# Redesigning a nanobody against an actinomycete plasmid stabilization protein

The target is a plasmid stabilization protein from Actinomycetes, or possibly one domain of it. The site spans a strand near its N-terminus and the helices that follow. All structures and outcomes here are computed from a predicted interface rather than measured.

Target sequence: MTYKVEIARRAAKVVTSLDKPVRRRVLAAIEALADDPRPPGCKKLAGADNAWRVRAAKDYRIVYEIHDQVLLVTVIDVGHRREIYR

Starting nanobody: QVQLVESGGGLVQAGGSLRLSCAASGSIFFVLRMGWYRQAPGKERELVAAISVLGTTNYADSVKGRFTISRDNAKNTVYLQMNSLKPEDTAVYYCNFRPLWISSSSASEYDYWGKGTPVTVSS

Computed backbone of the complex, before any changes:
Amino acid sequence: MTYKVEIARRAAKVVTSLDKPVRRRVLAAIEALADDPRPPGCKKLAGADNAWRVRAAKDYRIVYEIHDQVLLVTVIDVGHRREIYR
Amino acid sequence: QVQLVESGGGLVQAGGSLRLSCAASGSIFFVLRMGWYRQAPGKERELVAAISVLGTTNYADSVKGRFTISRDNAKNTVYLQMNSLKPEDTAVYYCNFRPLWISSSSASEYDYWGKGTPVTVSS
């Protein structure tokens, strides 16, 4: 079952600013969420109603929502792990 | 608006080769996956080959070893090199782009599809 994937505008700006090797790995991790939105190593964030996190490119995190009823993943934040404390 | 334009199809004898190309017109944020599908008359559309942003490929068993997919991210273009063609490869070939959509109020969230390019392999 394949989910559609979209990205919030703020997170898209971060992706655009990443160095090319890091960006490619972040995009690959985002693509993988379409096939499995709850991959090994994902974590549901405490204190948020619908926020999940996965690692990408060693020190980066992707924060996203899962909308099972409409088969949609929304990437809401991308950042270095020291800059994302959720 | 984004349009996908295929080229390189046509008539070829069995054992021959064709190279298909598909390029996007217009601006796409990022393309996560590019691929080729085919549909023969009276049959379901089937995946032929796909390639991820990192270059990882996936092929239908029927084309492994004969077809090679590649992509050029700077040009938003995908290619399919088809060697050792067989009559059963006869179909309309469609390119497919799966973009990363920026969340918005109105945009289509479906993949982009080309109009198709016919390939006929004669015996």

Numbering is sequential along each chain rather than following an antibody scheme. Target residues are always identified as such, and all others belong to the nanobody. Each design is made from the running best and compared with it, beginning with the starting nanobody.

## Phe30Asn

Consider asparagine in place of Phe30, which is predicted to worsen binding. The CDR1 phenylalanine rests against the target's Val15, Arg23 and Leu27, while asparagine reaches only Leu27. A short, polar side chain is probably poor cover for this largely greasy patch, so the starting nanobody stays the running best.

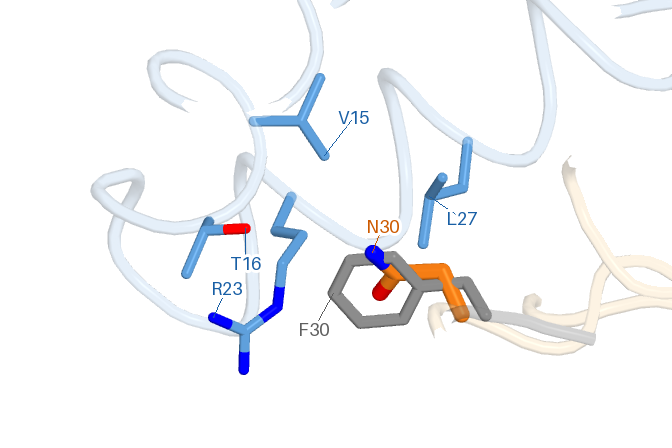
Asparagine in place of Phe30 near target Val15, Arg23 and Leu27, with the old side chain gray, the new one orange and target residues blue. Dashes in these pictures mark polar contacts in a single prediction; a bond that most other predictions lack is treated as absent in the text.

## Leu100Phe, Ile102Phe and Ser105Pro

With phenylalanine in place of both Leu100 and Ile102, and proline in place of Ser105, predicted binding deteriorates sharply. No reliable complex emerges. In the running best, these CDR3 positions do different jobs: Leu100 nestles among target Val5, Glu6, Ile7 and Ile30, Ile102 meets target Arg9 and Ala12, and Ser105 has no lasting contact. The rings may be too bulky, though proline could also distort the loop. None is kept.

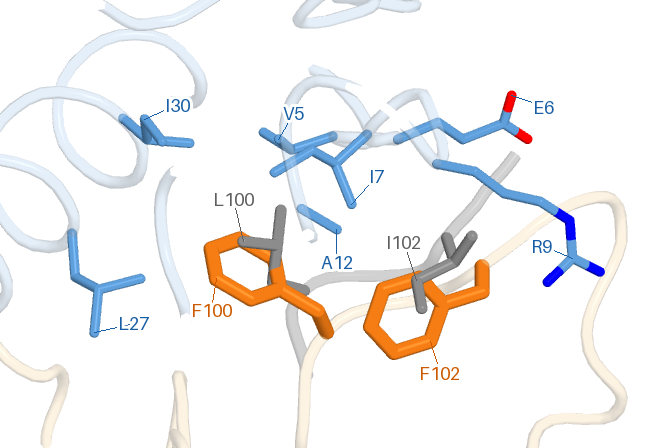
Phenylalanine in place of Leu100 and Ile102, with target Val5, Ile7, Arg9, Ala12 and Ile30.

## Leu100Arg

If arginine in place of Leu100 is introduced alone, binding is expected to weaken greatly. Again the nanobody has no dependable placement. Leucine's partners are mostly hydrophobic, and burying a long, charged side chain among them is probably costly, even with target Glu6 nearby. Leucine stays.

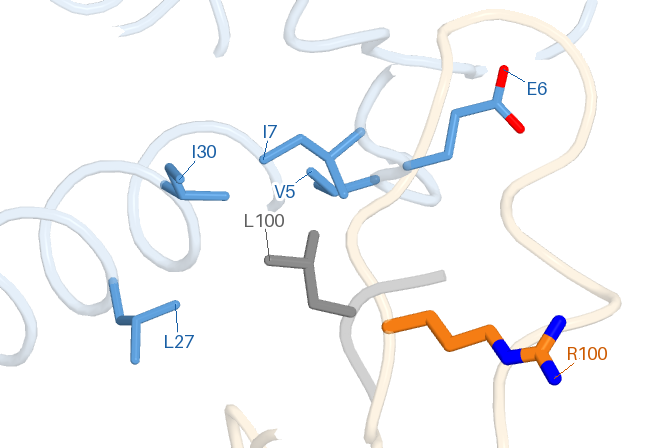
Arginine in place of Leu100, overlaid on the earlier pose beside target Val5, Ile7 and Ile30.

## Leu32Ser, Arg33His and Arg98Lys

Our model estimates that serine in place of Leu32, histidine in place of Arg33 and lysine in place of Arg98 greatly diminish binding. The binding geometry becomes uncertain. Leu32 normally lies against target Leu27 and Glu31, while Arg33 only grazes target Glu31 and Arg98 grazes target Thr2. Losing leucine's nonpolar surface is a plausible cause, but the edits cannot be separated, and all are dropped.

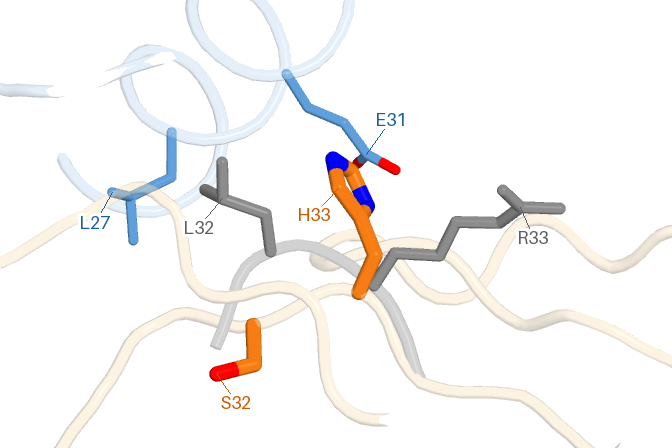
Serine in place of Leu32 and histidine in place of Arg33, overlaid on the earlier pose near target Leu27 and Glu31.

## Ser104Gly

Consider glycine in place of Ser104, which is predicted to improve binding. The serine has no stable contact, and glycine merely brushes target Glu6, so the larger changes lie elsewhere. Val53 in CDR2 gains packing and a backbone hydrogen bond with target Glu31, and Arg98 forms a salt bridge with target Asp35, while Phe30 leaves target Val15 and Arg23. Glycine's backbone freedom may let the nanobody settle differently. This becomes the running best.

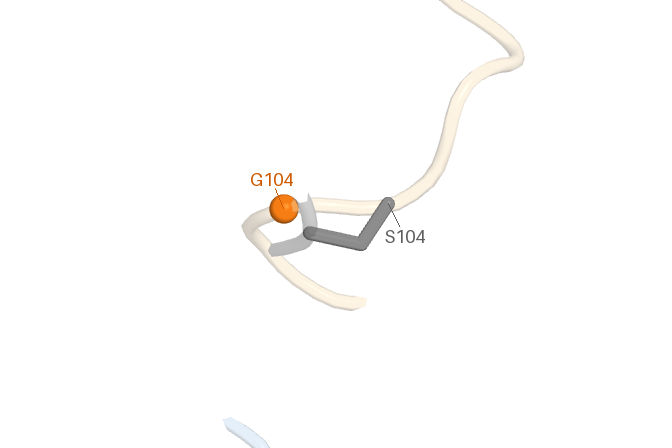
Glycine in place of Ser104, with no target residue close enough to be drawn.

## Leu100Met, Ser103Asp and Ser108Gly

With methionine in place of Leu100, aspartate in place of Ser103 and glycine in place of Ser108, modelled binding deteriorates greatly. Methionine retains leucine's hydrophobic partners, and Gly108 preserves a backbone hydrogen bond to target Lys4. Ser103, however, hydrogen bonds to target Glu6, and aspartate replaces that bond with neighbouring negative charges. Repulsion is the likeliest explanation, although it is not tested alone. Val53 also loses packing against target Ala28 and Glu31. The edits are discarded.

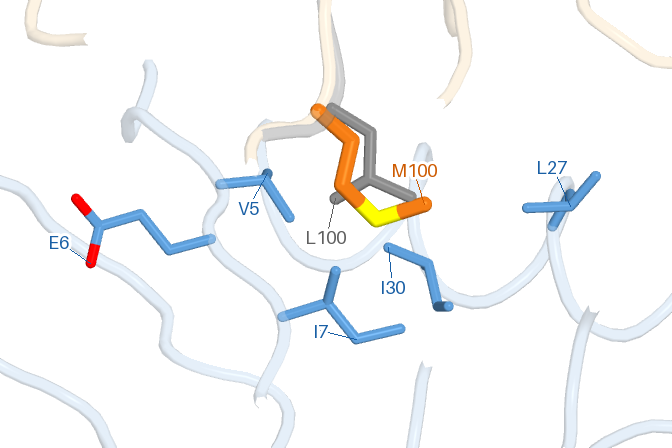
Methionine in place of Leu100, with target Val5, Ile7 and Ile30.

## Arg98Tyr, Leu100Tyr and Trp101Tyr

If tyrosine is introduced in place of each of Arg98, Leu100 and Trp101, binding is expected to weaken greatly. The prediction settles on no convincing pose. Tyrosine cannot reproduce Arg98's salt bridge to target Asp35, and its ring may crowd Leu100's niche. Trp101 bonds to target Ile7 through its backbone, which tyrosine could also do. The running best is unchanged.

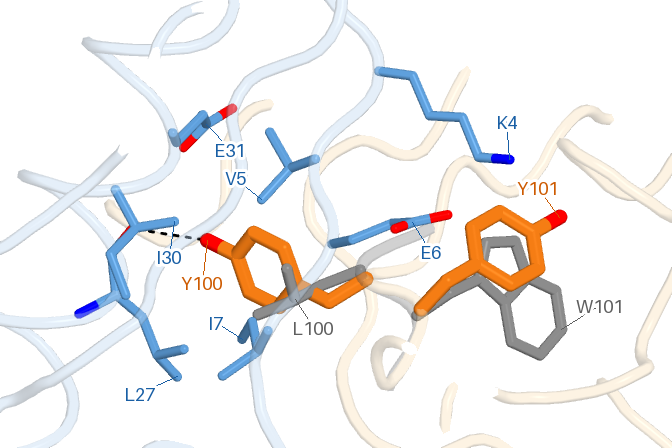
Tyrosine in place of Leu100 and Trp101, with target Val5, Glu6, Ile7 and Ile30.

## Val53His, Leu54Val and Tyr110Gln

Our model estimates that histidine in place of Val53, valine in place of Leu54 and glutamine in place of Tyr110 diminish binding. Val53 fits against target Leu27, Ala28 and Glu31, whereas histidine keeps only Leu27. Val54 still meets target Arg24 and Ala28. Glutamine gives up tyrosine's contacts with target Tyr3 and Val70 and hardly reaches target Lys4. The Arg98 salt bridge also disappears. Several losses could contribute, and none of these edits is kept.

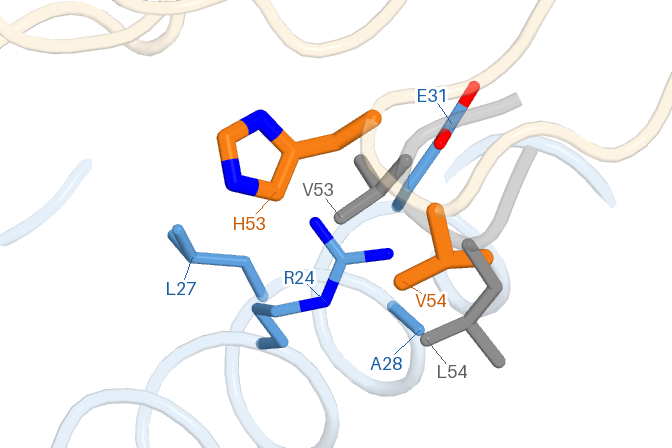
Histidine in place of Val53 and valine in place of Leu54, with target Arg24, Leu27, Ala28 and Glu31.

## Leu100Ile, Ser103Ile and Glu109Lys

Consider isoleucine in place of both Leu100 and Ser103, with lysine in place of Glu109, which together are predicted to improve binding. Ile100 holds target Val5 and Ile7 but no longer reaches target Glu6 or Ile30. Ile103 trades serine's hydrogen bond to target Glu6 for packing along target Glu6, Ile7 and Ala8, keeping the backbone pairing with Ile7. Lys109 just skims target Lys4, where glutamate has no regular contact.

Target Val5 also gains packing from Leu32 and a backbone hydrogen bond from Trp101. Beta-branched residues such as isoleucine favor extended backbones, so CDR3 may pair more readily with the target's strand. All three edits enter the running best.

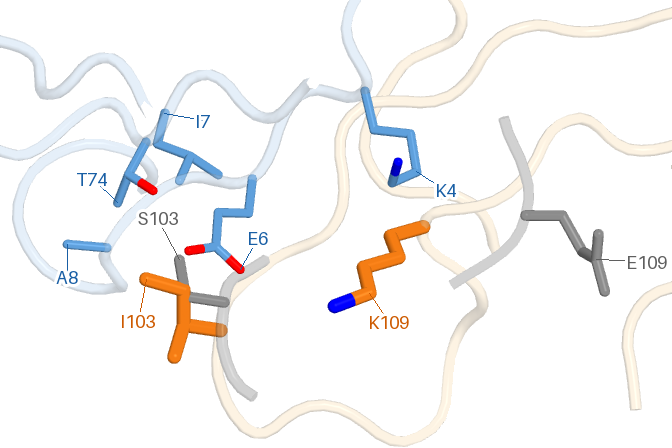
Isoleucine in place of Ser103 and lysine in place of Glu109, with target Lys4, Glu6, Ile7 and Ala8.

## Phe29Trp, Phe30Pro and Leu54Ile

With tryptophan in place of Phe29, proline in place of Phe30 and isoleucine in place of Leu54, predicted binding deteriorates. Each keeps its predecessor's target partners: Ile7, Ala12 and Val15 for position 29, Leu27 for position 30, and Arg24 and Ala28 for position 54. The contacts do not explain the decline, though proline might strain CDR1. The edits are dropped.

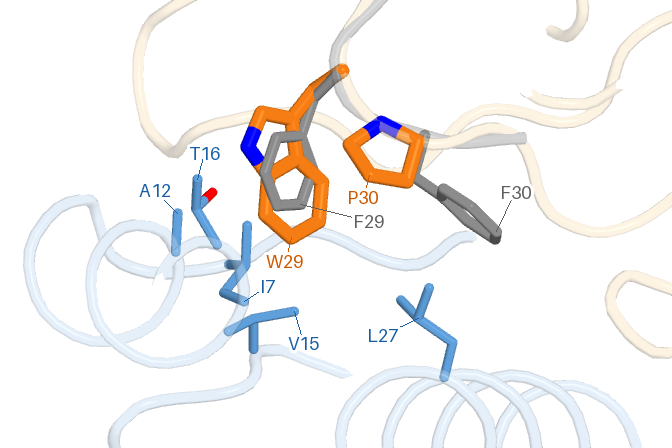
Tryptophan in place of Phe29 and proline in place of Phe30, with target Ile7, Ala12, Val15 and Leu27.

## Val53Leu

If leucine in place of Val53 is introduced, binding is expected to weaken greatly. Leucine keeps target Leu27 and the backbone hydrogen bond to target Glu31, but loses valine's packing against target Ala28 and Glu31. Leu32 also leaves target Val5, and Leu54 loses its backbone hydrogen bond to target Arg24. Histidine loses the same packing here, suggesting that larger side chains cannot sit as snugly against the helix. Valine stays.

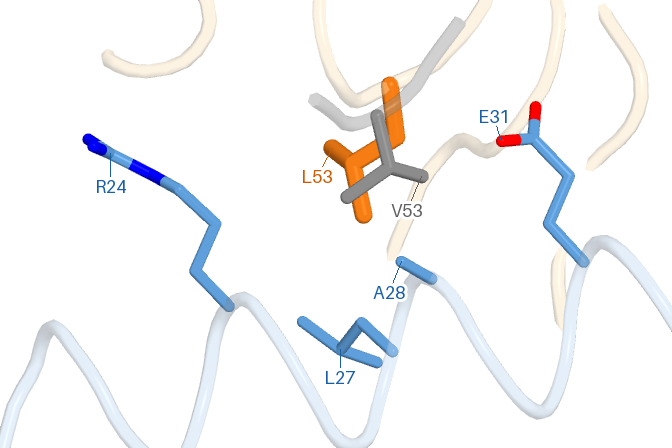
Leucine in place of Val53, with target Arg24, Leu27, Ala28 and Glu31.

## Ser52Gly, Trp101Tyr and Ser106Pro

Our model estimates that glycine in place of Ser52, tyrosine in place of Trp101 and proline in place of Ser106 leave binding about the same. Position 52 still only grazes target Glu31, and position 106 has no consistent partner. Tyrosine preserves the backbone pairing with target Val5 and Ile7 and the packing on target Glu6, while adding target Lys4. Either ring appears to serve, presumably because the pairing runs through the backbone. The running best stands.

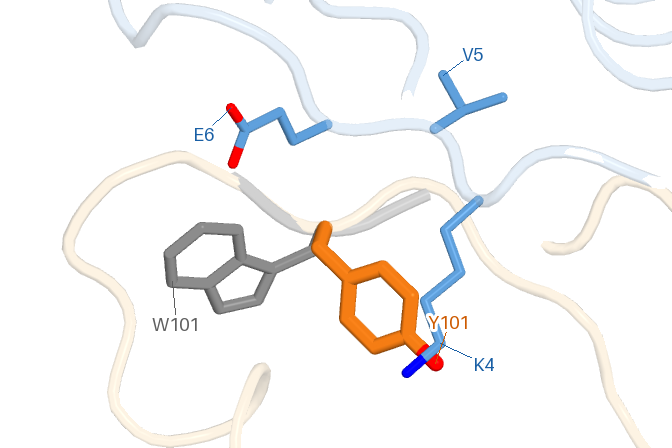
Tyrosine in place of Trp101, with target Lys4, Val5 and Glu6.

## Ser52Arg, Ile100Arg and Ile103Trp

Consider arginine in place of both Ser52 and Ile100, with tryptophan in place of Ile103, which together are predicted to worsen binding greatly. No trustworthy complex forms. Both isoleucines that pack along the target's strand are gone, and arginine at 100 is already damaging on its own. That edit may be enough, leaving the other two hard to judge. None is carried forward.

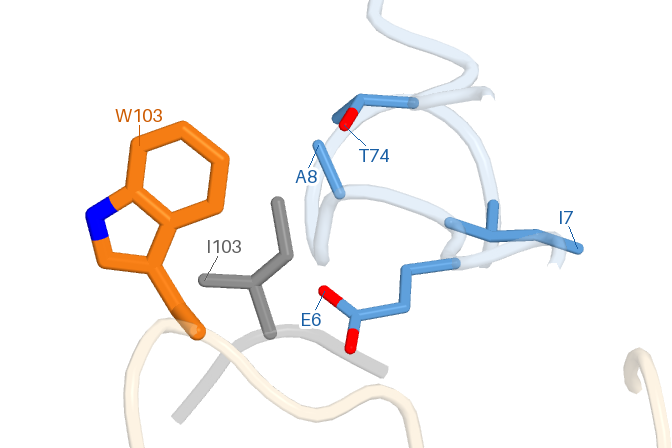
Tryptophan in place of Ile103, with target Glu6, Ile7 and Ala8.

## Ser52Asn, Ile100Leu and Ile103Ser

With asparagine in place of Ser52, leucine in place of Ile100 and serine in place of Ile103, modelled binding deteriorates. Asn52 makes only slight contact with target Glu31. Leu100 regains target Glu6 and Ile30, but Ser103 lacks isoleucine's packing on target Ile7 and Ala8. Target Val5 loses both Leu32 and its backbone bond with Trp101. Since Lys109 remains, this supports the value of the isoleucine pair, although Asn52 could contribute to the decline. The isoleucines and Ser52 stay.

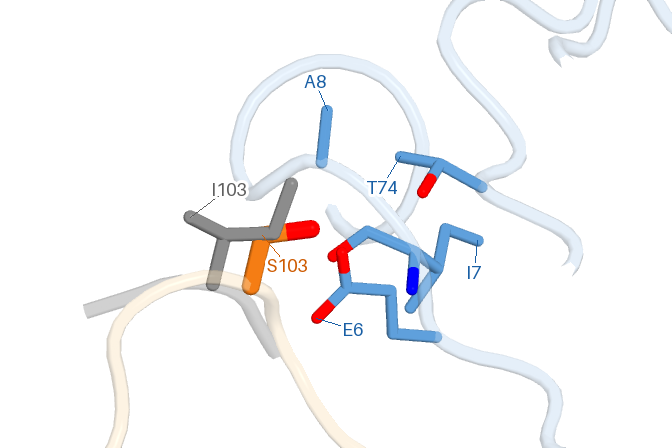
Serine in place of Ile103, with target Glu6, Ile7 and Ala8.

## Phe30Met

If methionine in place of Phe30 is introduced, binding is expected to stay about the same. Both side chains rest on target Leu27, although with methionine Phe29 loses target Val15 and Leu54 loses its hydrogen bond to target Arg24. Taken with the asparagine result, this suggests that a sizeable nonpolar group matters more than an aromatic ring. The running best keeps phenylalanine.

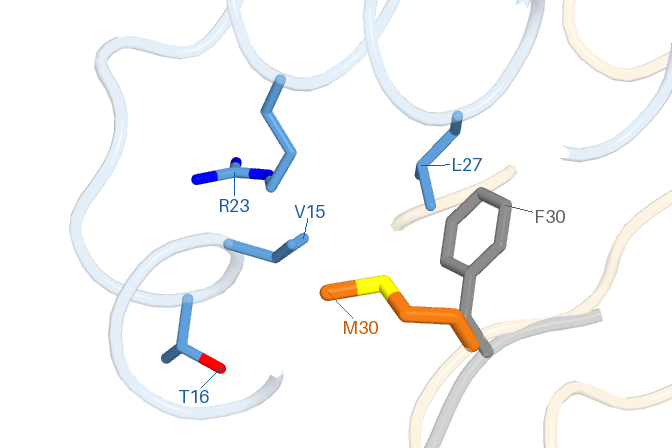
Methionine in place of Phe30, with target Val15, Arg23 and Leu27.

## Ser52Gly, Trp101Tyr and Ala107Gly

Our model estimates that glycine in place of Ser52, tyrosine in place of Trp101 and glycine in place of Ala107 boost binding. The edited positions keep their previous partners, and position 107 still has none. Elsewhere, Leu32 gains target Ile30 and Arg33 forms a salt bridge with target Glu31, while Ile103 loses target Ala8.

Gly52 and Tyr101 give no predicted gain when combined with Pro106, so the difference lies in having Gly107, avoiding that proline, or both. A more flexible CDR3 is a plausible explanation. All three edits are kept.

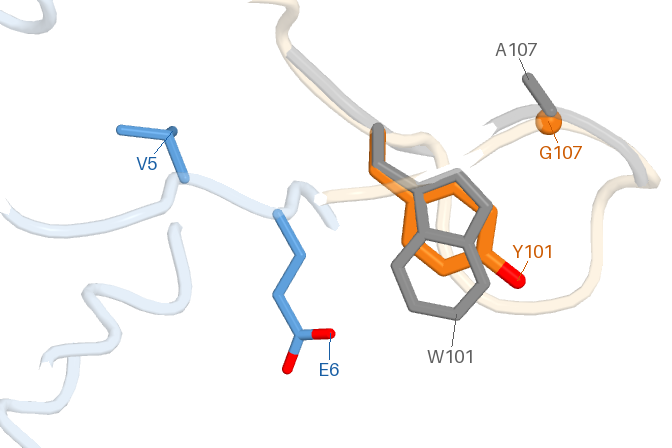
Tyrosine in place of Trp101 and glycine in place of Ala107, with target Val5 and Glu6.

## The overall best design

That design is the overall best, with a confidently modelled interface and far better predicted binding than the starting nanobody. It carries Gly52, Ile100, Tyr101, Ile103, Gly104, Gly107 and Lys109.

Final sequence: QVQLVESGGGLVQAGGSLRLSCAASGSIFFVLRMGWYRQAPGKERELVAAIGVLGTTNYADSVKGRFTISRDNAKNTVYLQMNSLKPEDTAVYYCNFRPIYIIGSSGSKYDYWGKGTPVTVSS

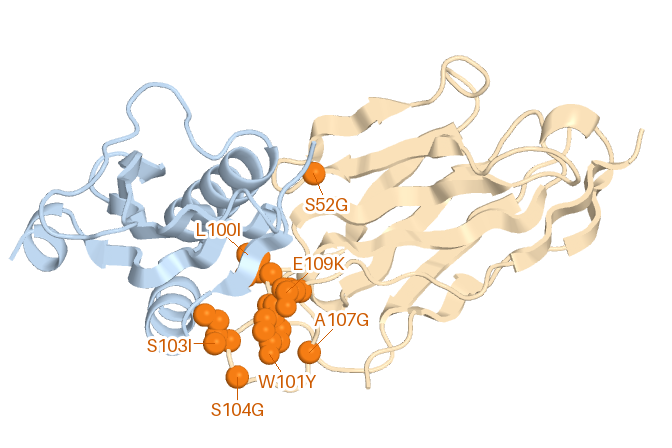
The whole final complex, with the target pale blue, the nanobody pale orange and side chains that differ from the start as orange spheres.

## What this target wants from a binder

The predictions favor a CDR3 that pairs with the target's strand, with positions 101 and 103 bonding to the backbone at target Val5 and Ile7. Isoleucines at 100 and 103 suit this arrangement, position 101 accepts tryptophan or tyrosine, and Ile102 covers target Ile7, Arg9 and Ala12. Glycine is favored at 104 and possibly at 107, while Lys109 and Tyr110 lie against target Lys4.

Along the helices, the predictions favor nonpolar cover from Phe29, Leu32, Leu54 and phenylalanine or methionine at 30, with a compact valine at 53. Arg33 supplies positive charge for target Glu31 and Asp35, and Arg98 hydrogen bonds to target Thr2.

The clearest things to avoid are arginine at 100, leucine at 53 and asparagine at 30, each predicted to weaken binding on its own. Aromatic rings at 100 and aspartate at 103, beside target Glu6, also look unfavorable, though that evidence comes only from combined edits.